Interviewer: The target is an AlpA family phage regulatory protein from Xanthomonadaceae: MSSIPANNWALHSYPTDGSRTYPPDTMLRLNQVCEITGKKKSSLYKAIADGEFPEPKKIGKRAVAWSANVVFQWVAERPSAR

The starting antibody Fv, numbered sequentially along each chain, is: VH: QVQLQESGAEVMKPGASVKISCKATGYTFTKYDMEWMKQRPGGGLEYIGEIIPSSGKTYYNEKFKGKATFTADTSSNTAYMQLSSLTSEDSAVYYCAREKDQLLYWGQGTTLTVSS VL: DIELTQSPATLSVTPGDSVSLSCRASQSGDNFVHWYQQKSHEPPRLLIKYESQLQSGIPSRFSGSGSGTDFTLSINSVETEDFGMYFCGQSSDNTITFGGGTKLEIK

Designer: All structures and binding outcomes here are predictions, not measurements.

Interviewer: The first round is light-chain F32V/T95S. What do the old residues touch?

Designer: That is unknown, as the starting complex cannot be modelled reliably. The edited design is a far better predicted binder and becomes the best design so far. V32 rests against target K41 and Y45, and the S95 backbone hydrogen-bonds to target R62. Valine may fit where phenylalanine is too bulky, but the edits are not tested separately.

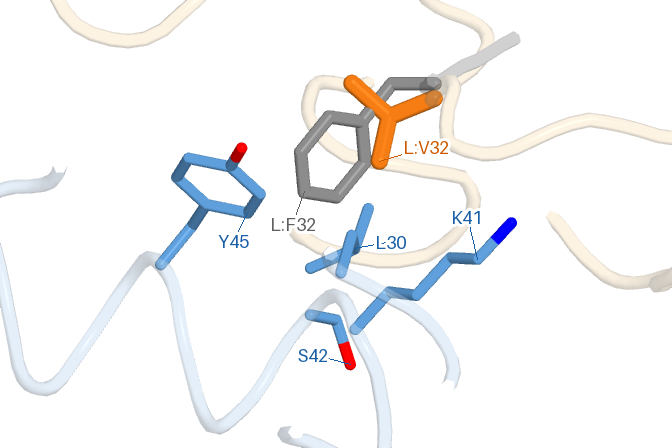
Light-chain F32V near target L30, K41, S42 and Y45, with the old side chain gray, the new one orange and the target's residues blue. These views use one predicted model apiece and draw its polar contacts as dashes; the text counts only contacts that most of the models share.

Interviewer: Next come heavy-chain Y59N/Q102K and light-chain D30N. Y59 lies against target K61, Q102 grazes target Y45 and V64, and D30 contacts target R29 and hydrogen-bonds to target N31.

Designer: These are computed to be favorable and are carried forward. N59 still meets K61. K102 touches V64 and bonds to the backbone of target R62, despite their like charges, while N30 bonds to the backbone of target L30 and N31. These backbone bonds may outweigh the light-chain bonds to R62 that disappear.

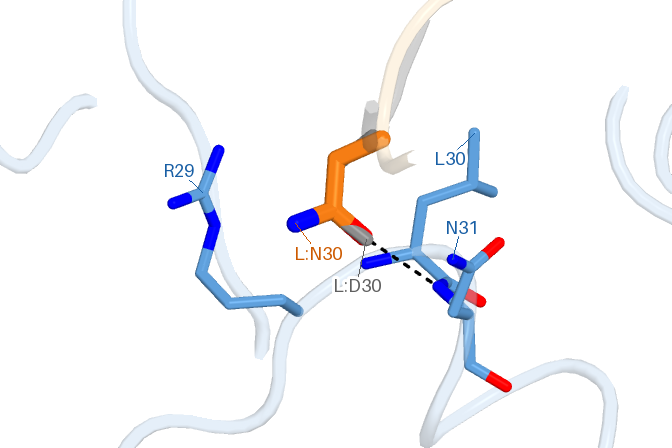
Light-chain D30N with target R29, L30 and N31.

Interviewer: What about light-chain Y50R/S92T/I96A? Y50 sits against target S42 and Y45, while I96 and the S92 backbone meet target R62.

Designer: The set is predicted to be strongly deleterious, leaving no reliable complex. Arginine near target K41 may be repelled, and alanine offers R62 less surface, but both explanations are guesses.

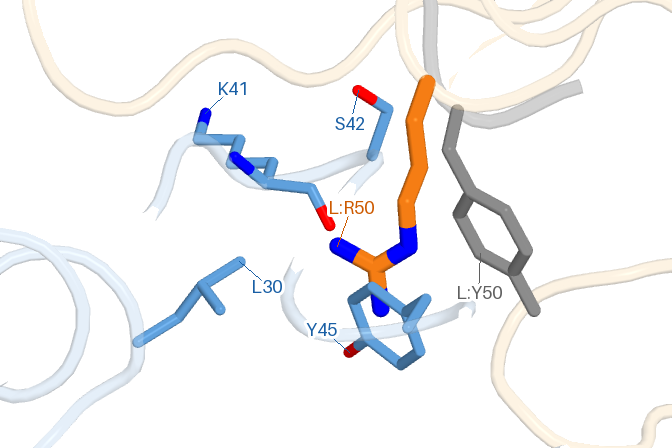
Light-chain Y50R, laid onto the earlier design's pose, with target L30, K41, S42 and Y45.

Interviewer: Consider heavy-chain E50D/E99V with light-chain S92A. Both glutamates form salt bridges with target R62, and the S92 backbone bonds to it.

Designer: This is a much poorer predicted binder. D50 pairs with target K61 and R62, but V99 has no stable contact, A92 only brushes R62, and heavy-chain K102 loses its hold. Removing an acid beside the arginine plausibly contributes.

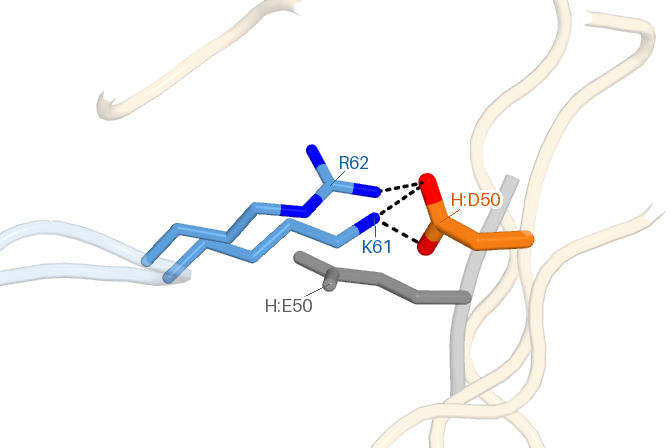
Heavy-chain E50D with target K61 and R62.

Interviewer: And light-chain S91A/I96D? S91 only skims target R62, while I96 leans on it.

Designer: The pair is predicted to be neutral and is not kept. A91 stays marginal. D96 gains a salt bridge to R62 as heavy-chain E99 loses its own, so one acid seems simply to replace another.

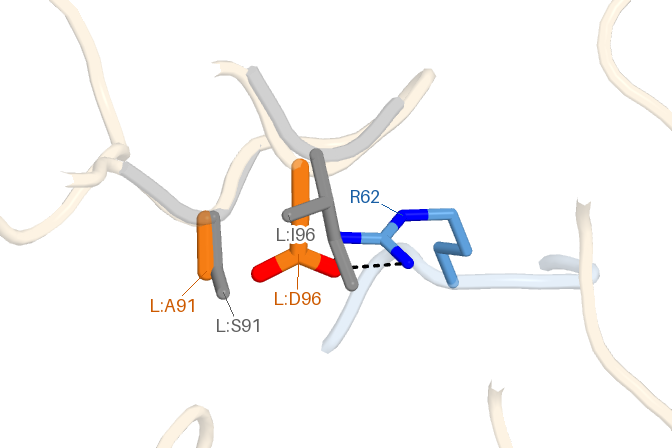
Light-chain S91A/I96D with target R62.

Interviewer: Now take heavy-chain D33L and light-chain N30K/D93Q. D33 pairs with target K58, N30 bonds to the backbone of target L30 and N31, and D93 pairs with target R29 and touches target A63.

Designer: That is computed to be highly unfavorable, with no dependable pose. Removing acids and adding a lysine probably suits this basic surface poorly.

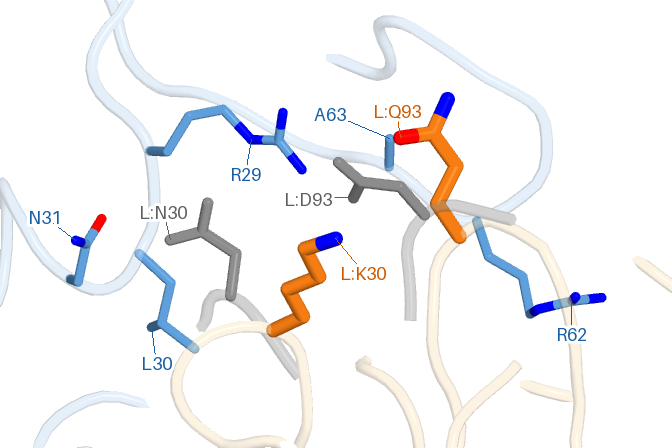
Light-chain N30K/D93Q with target R29, L30, N31, R62 and A63.

Interviewer: How does light-chain S92D/I96D fare? The S92 backbone bonds to target R62, and I96 lies against it.

Designer: Predicted binding is essentially unchanged, so the best design so far stands. D92 keeps the backbone bond, and D96 again takes over the salt bridge from heavy-chain E99, which may explain the lack of gain.

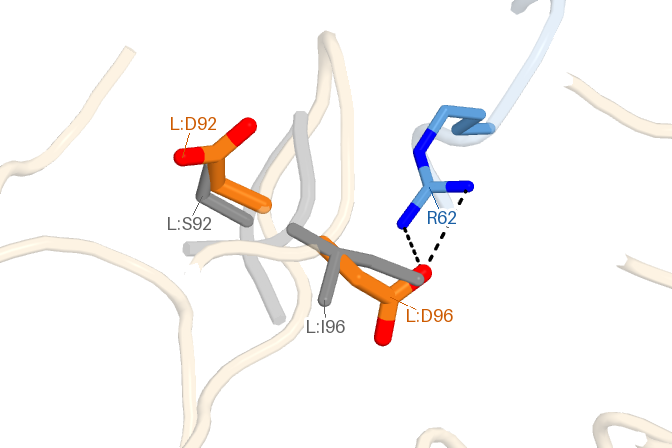
Light-chain S92D/I96D with target R62.

Interviewer: Then there is light-chain G29N/N31R/N94R. The G29 backbone bonds to target N31 and K41, the light-chain N31 backbone bonds to K41, and N94 grazes target R62.

Designer: The result is a poorer predicted binder. N29 loses glycine's bonds, R31 keeps its bond but puts positive charge beside K41, and R94 remains peripheral. The loop may need glycine's flexibility, and repulsion could add to the cost.

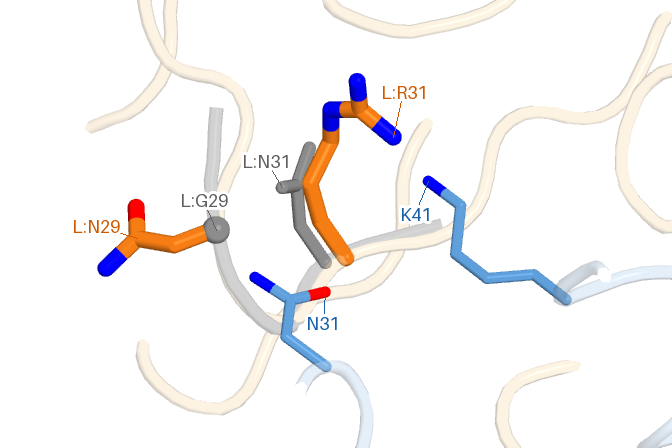
Light-chain G29N/N31R with target N31 and K41.

Interviewer: What of heavy-chain E99D with light-chain N30L/Y50E? E99 pairs with target R62, N30 bonds to the backbone of target L30 and N31, and Y50 contacts target S42 and Y45.

Designer: They are predicted to be severely deleterious, and no credible complex emerges. Leucine's side chain cannot hydrogen-bond, aspartate has less reach, and glutamate lacks the ring, so any could be responsible.

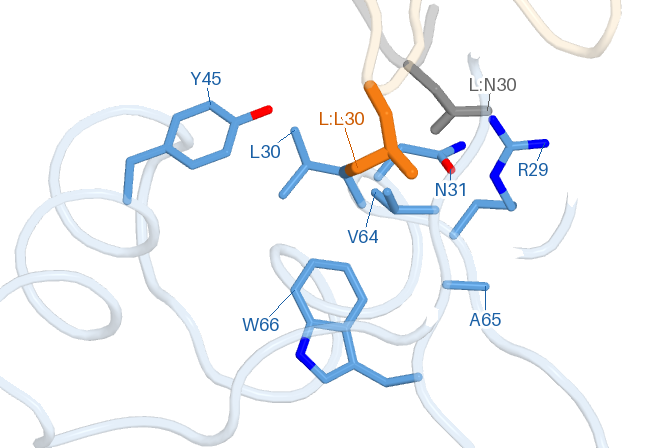
Light-chain N30L with target R29, L30, N31, Y45, V64, A65 and W66.

Interviewer: Suppose we take heavy-chain N59I and light-chain Y50L/S95R. N59 touches target K61, Y50 meets target S42 and Y45, and S95 brushes target R62.

Designer: The combination is computed to be very unfavorable. I59 loses its contact, L50 retains only Y45, and R95 adds little. Heavy-chain D33 switches from target K58 to K61, and heavy-chain D101 leaves Y45, suggesting a shifted fit.

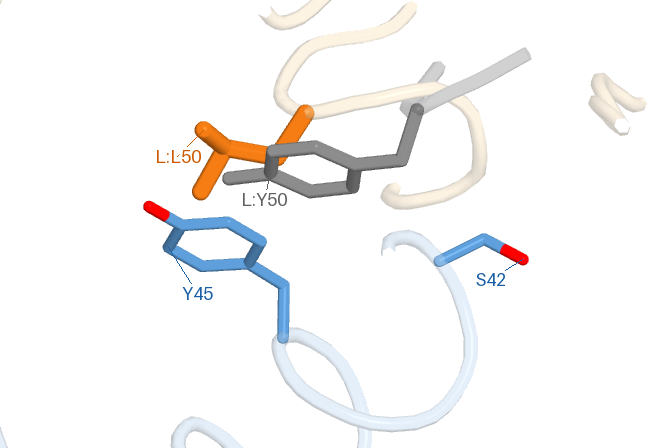
Light-chain Y50L with target S42 and Y45.

Interviewer: Another round brings heavy-chain E35I/K102Y and light-chain Y50T. E35 pairs with target R62, K102 holds the R62 backbone and target V64, and Y50 rests on target S42 and Y45.

Designer: This makes a far poorer predicted binder, without a trustworthy pose. Isoleucine cannot form the salt bridge, and the other edits alter shape considerably, so the cause is unresolved.

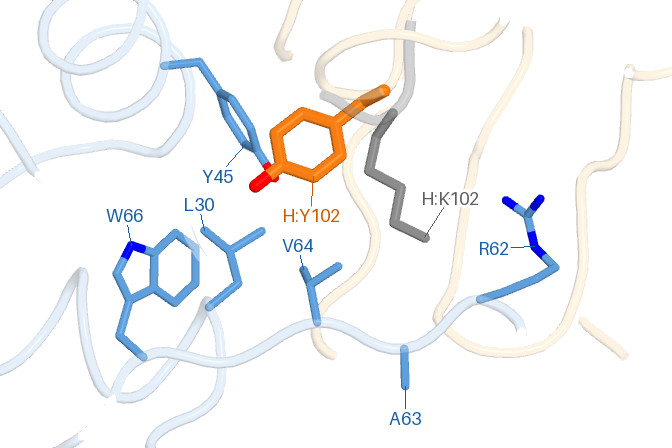
Heavy-chain K102Y, laid onto the earlier design's pose, with target L30, Y45, R62, A63, V64 and W66.

Interviewer: What happens with light-chain Q53N/S92D/I96D? Q53 bonds to the backbone of target S42, while I96 and the S92 backbone meet target R62.

Designer: These are predicted to be beneficial, giving a new best design so far. N53 keeps the bond and also nestles against S42. D92 keeps its backbone bond, and D96 pairs with R62 in place of heavy-chain E99. Since S92D/I96D alone is neutral, Q53N appears to make the difference, perhaps because the shorter amide fits more closely.

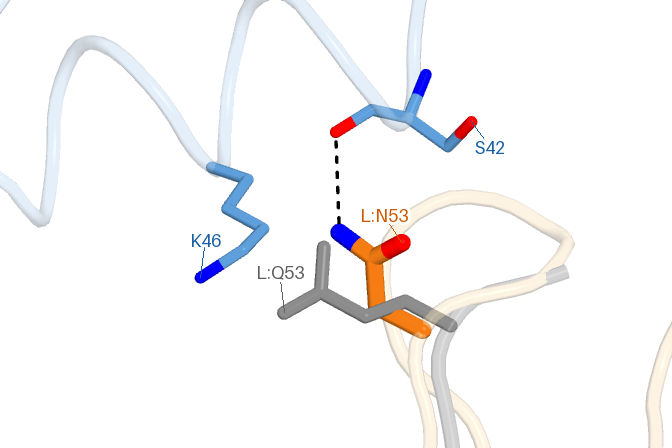
Light-chain Q53N with target S42 and K46.

Interviewer: From there, consider light-chain E51Y/N53S/S95T. E51 skims target K41, N53 holds target S42, and the S95 backbone bonds to target R62.

Designer: The trio is computed to be strongly unfavorable. Y51 gains a hydrogen bond to K41 and T95 keeps its bond, but S53 hardly reaches S42. Serine may be too short, and tyrosine may displace light-chain V32, which loses K41.

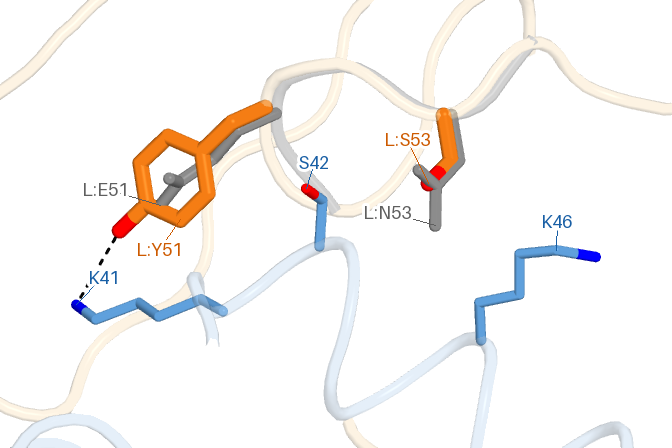
Light-chain E51Y/N53S with target K41, S42 and K46.

Interviewer: And light-chain N30F/D93E? N30 contacts target R29 and bonds to target L30 and N31, while D93 pairs with R29 and touches target A63.

Designer: That yields a much poorer predicted binder. E93 preserves its contacts, but F30 has only a backbone bond to target K41, and light-chain G29 loses its bonds. The ring probably disrupts this loop's fit.

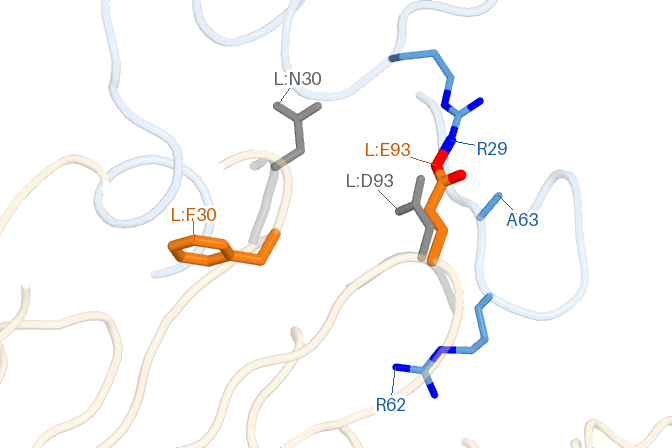
Light-chain N30F/D93E, with the old binder laid onto the new pose, near target R29, R62 and A63.

Interviewer: How about heavy-chain E50Y with light-chain Y50I? E50 forms a salt bridge with target R62, and Y50 lies on target Y45.

Designer: The pair is predicted to be deleterious. The new heavy-chain tyrosine meets target K61 instead, and heavy-chain K102 loses its hold. Light-chain I50 touches target K41, S42 and Y45, but that wider contact apparently cannot offset the losses at R62.

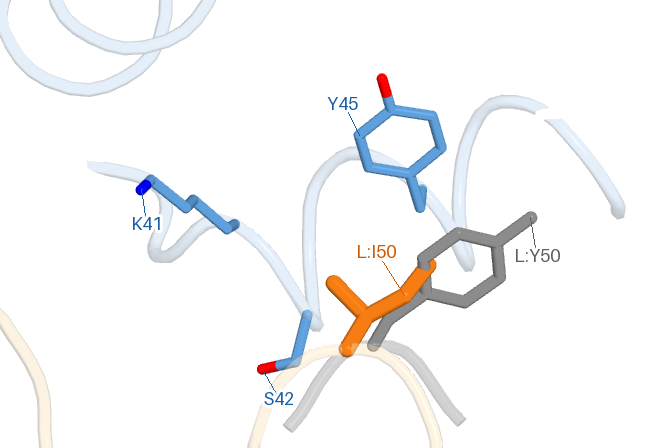
Light-chain Y50I with target K41, S42 and Y45.

Interviewer: Now heavy-chain K102V joins light-chain N30Y/D93E. K102 holds target V64 and the R62 backbone, N30 bonds to target L30 and N31, and D93 pairs with target R29.

Designer: The outcome is computed to be highly unfavorable, and no pose is convincing. Valine cannot supply lysine's hydrogen bond, and tyrosine is likely too large to mimic asparagine.

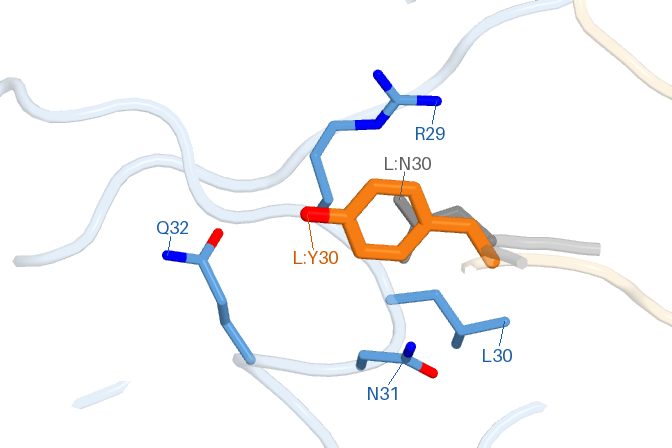
Light-chain N30Y with target R29, L30, N31 and Q32.

Interviewer: What about heavy-chain T58V/N59D with light-chain N30Y? N59 and the T58 backbone meet target K61, and N30 bonds to target L30 and N31.

Designer: This is a far poorer predicted binder. D59 gains a salt bridge to K61, but V58 loses contact, and Y30 lies against target R29 and N31 without hydrogen bonds. Those missing bonds may matter more than the new charge pair.

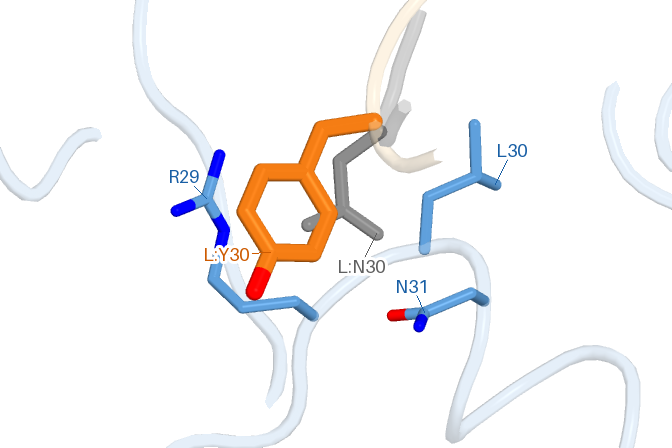
Light-chain N30Y with target R29, L30 and N31.

Interviewer: Which design is best overall?

Designer: The one with heavy-chain Y59N/Q102K and light-chain D30N/F32V/Q53N/S92D/T95S/I96D. It is a far better predicted binder than the start, with a confidently modelled interface: VH: QVQLQESGAEVMKPGASVKISCKATGYTFTKYDMEWMKQRPGGGLEYIGEIIPSSGKTNYNEKFKGKATFTADTSSNTAYMQLSSLTSEDSAVYYCAREKDKLLYWGQGTTLTVSS VL: DIELTQSPATLSVTPGDSVSLSCRASQSGNNVVHWYQQKSHEPPRLLIKYESNLQSGIPSRFSGSGSGTDFTLSINSVETEDFGMYFCGQSDDNSDTFGGGTKLEIK

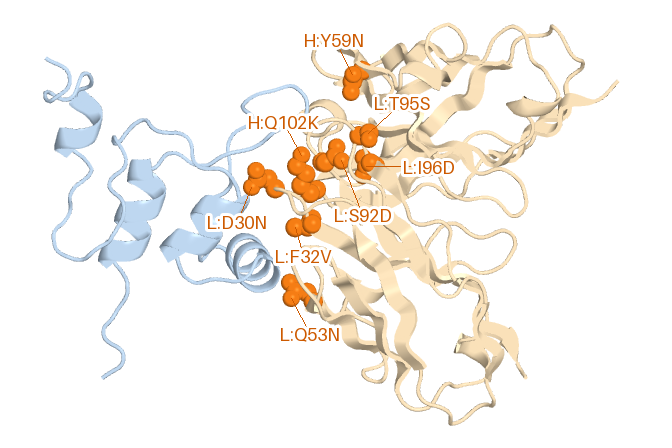
The whole final complex, with the target pale blue, the binder pale orange and side chains that differ from the start as orange spheres.

Interviewer: So what does this target want from a binder?

Designer: The predictions favor acids facing its basic loops: heavy-chain E35 and E50 and light-chain D96 around target R62, heavy-chain D33 at target K58, and light-chain D93 at target R29. Further acids around R62 may only trade partners. Heavy-chain K102 is a basic exception, reaching the R62 backbone and target V64.

They also favor compact amides that bond to target backbone, with light-chain N30 at target L30 and N31, and light-chain N53 at target S42. Light-chain G29 and V32 suit the region around target K41, and light-chain Y50 covers target Y45.

They disfavor removing the acids, adding positive charge near K41, putting bulky residues at light-chain position 30, and replacing light-chain Y50. Those edits always come with others, so their individual costs remain inferences.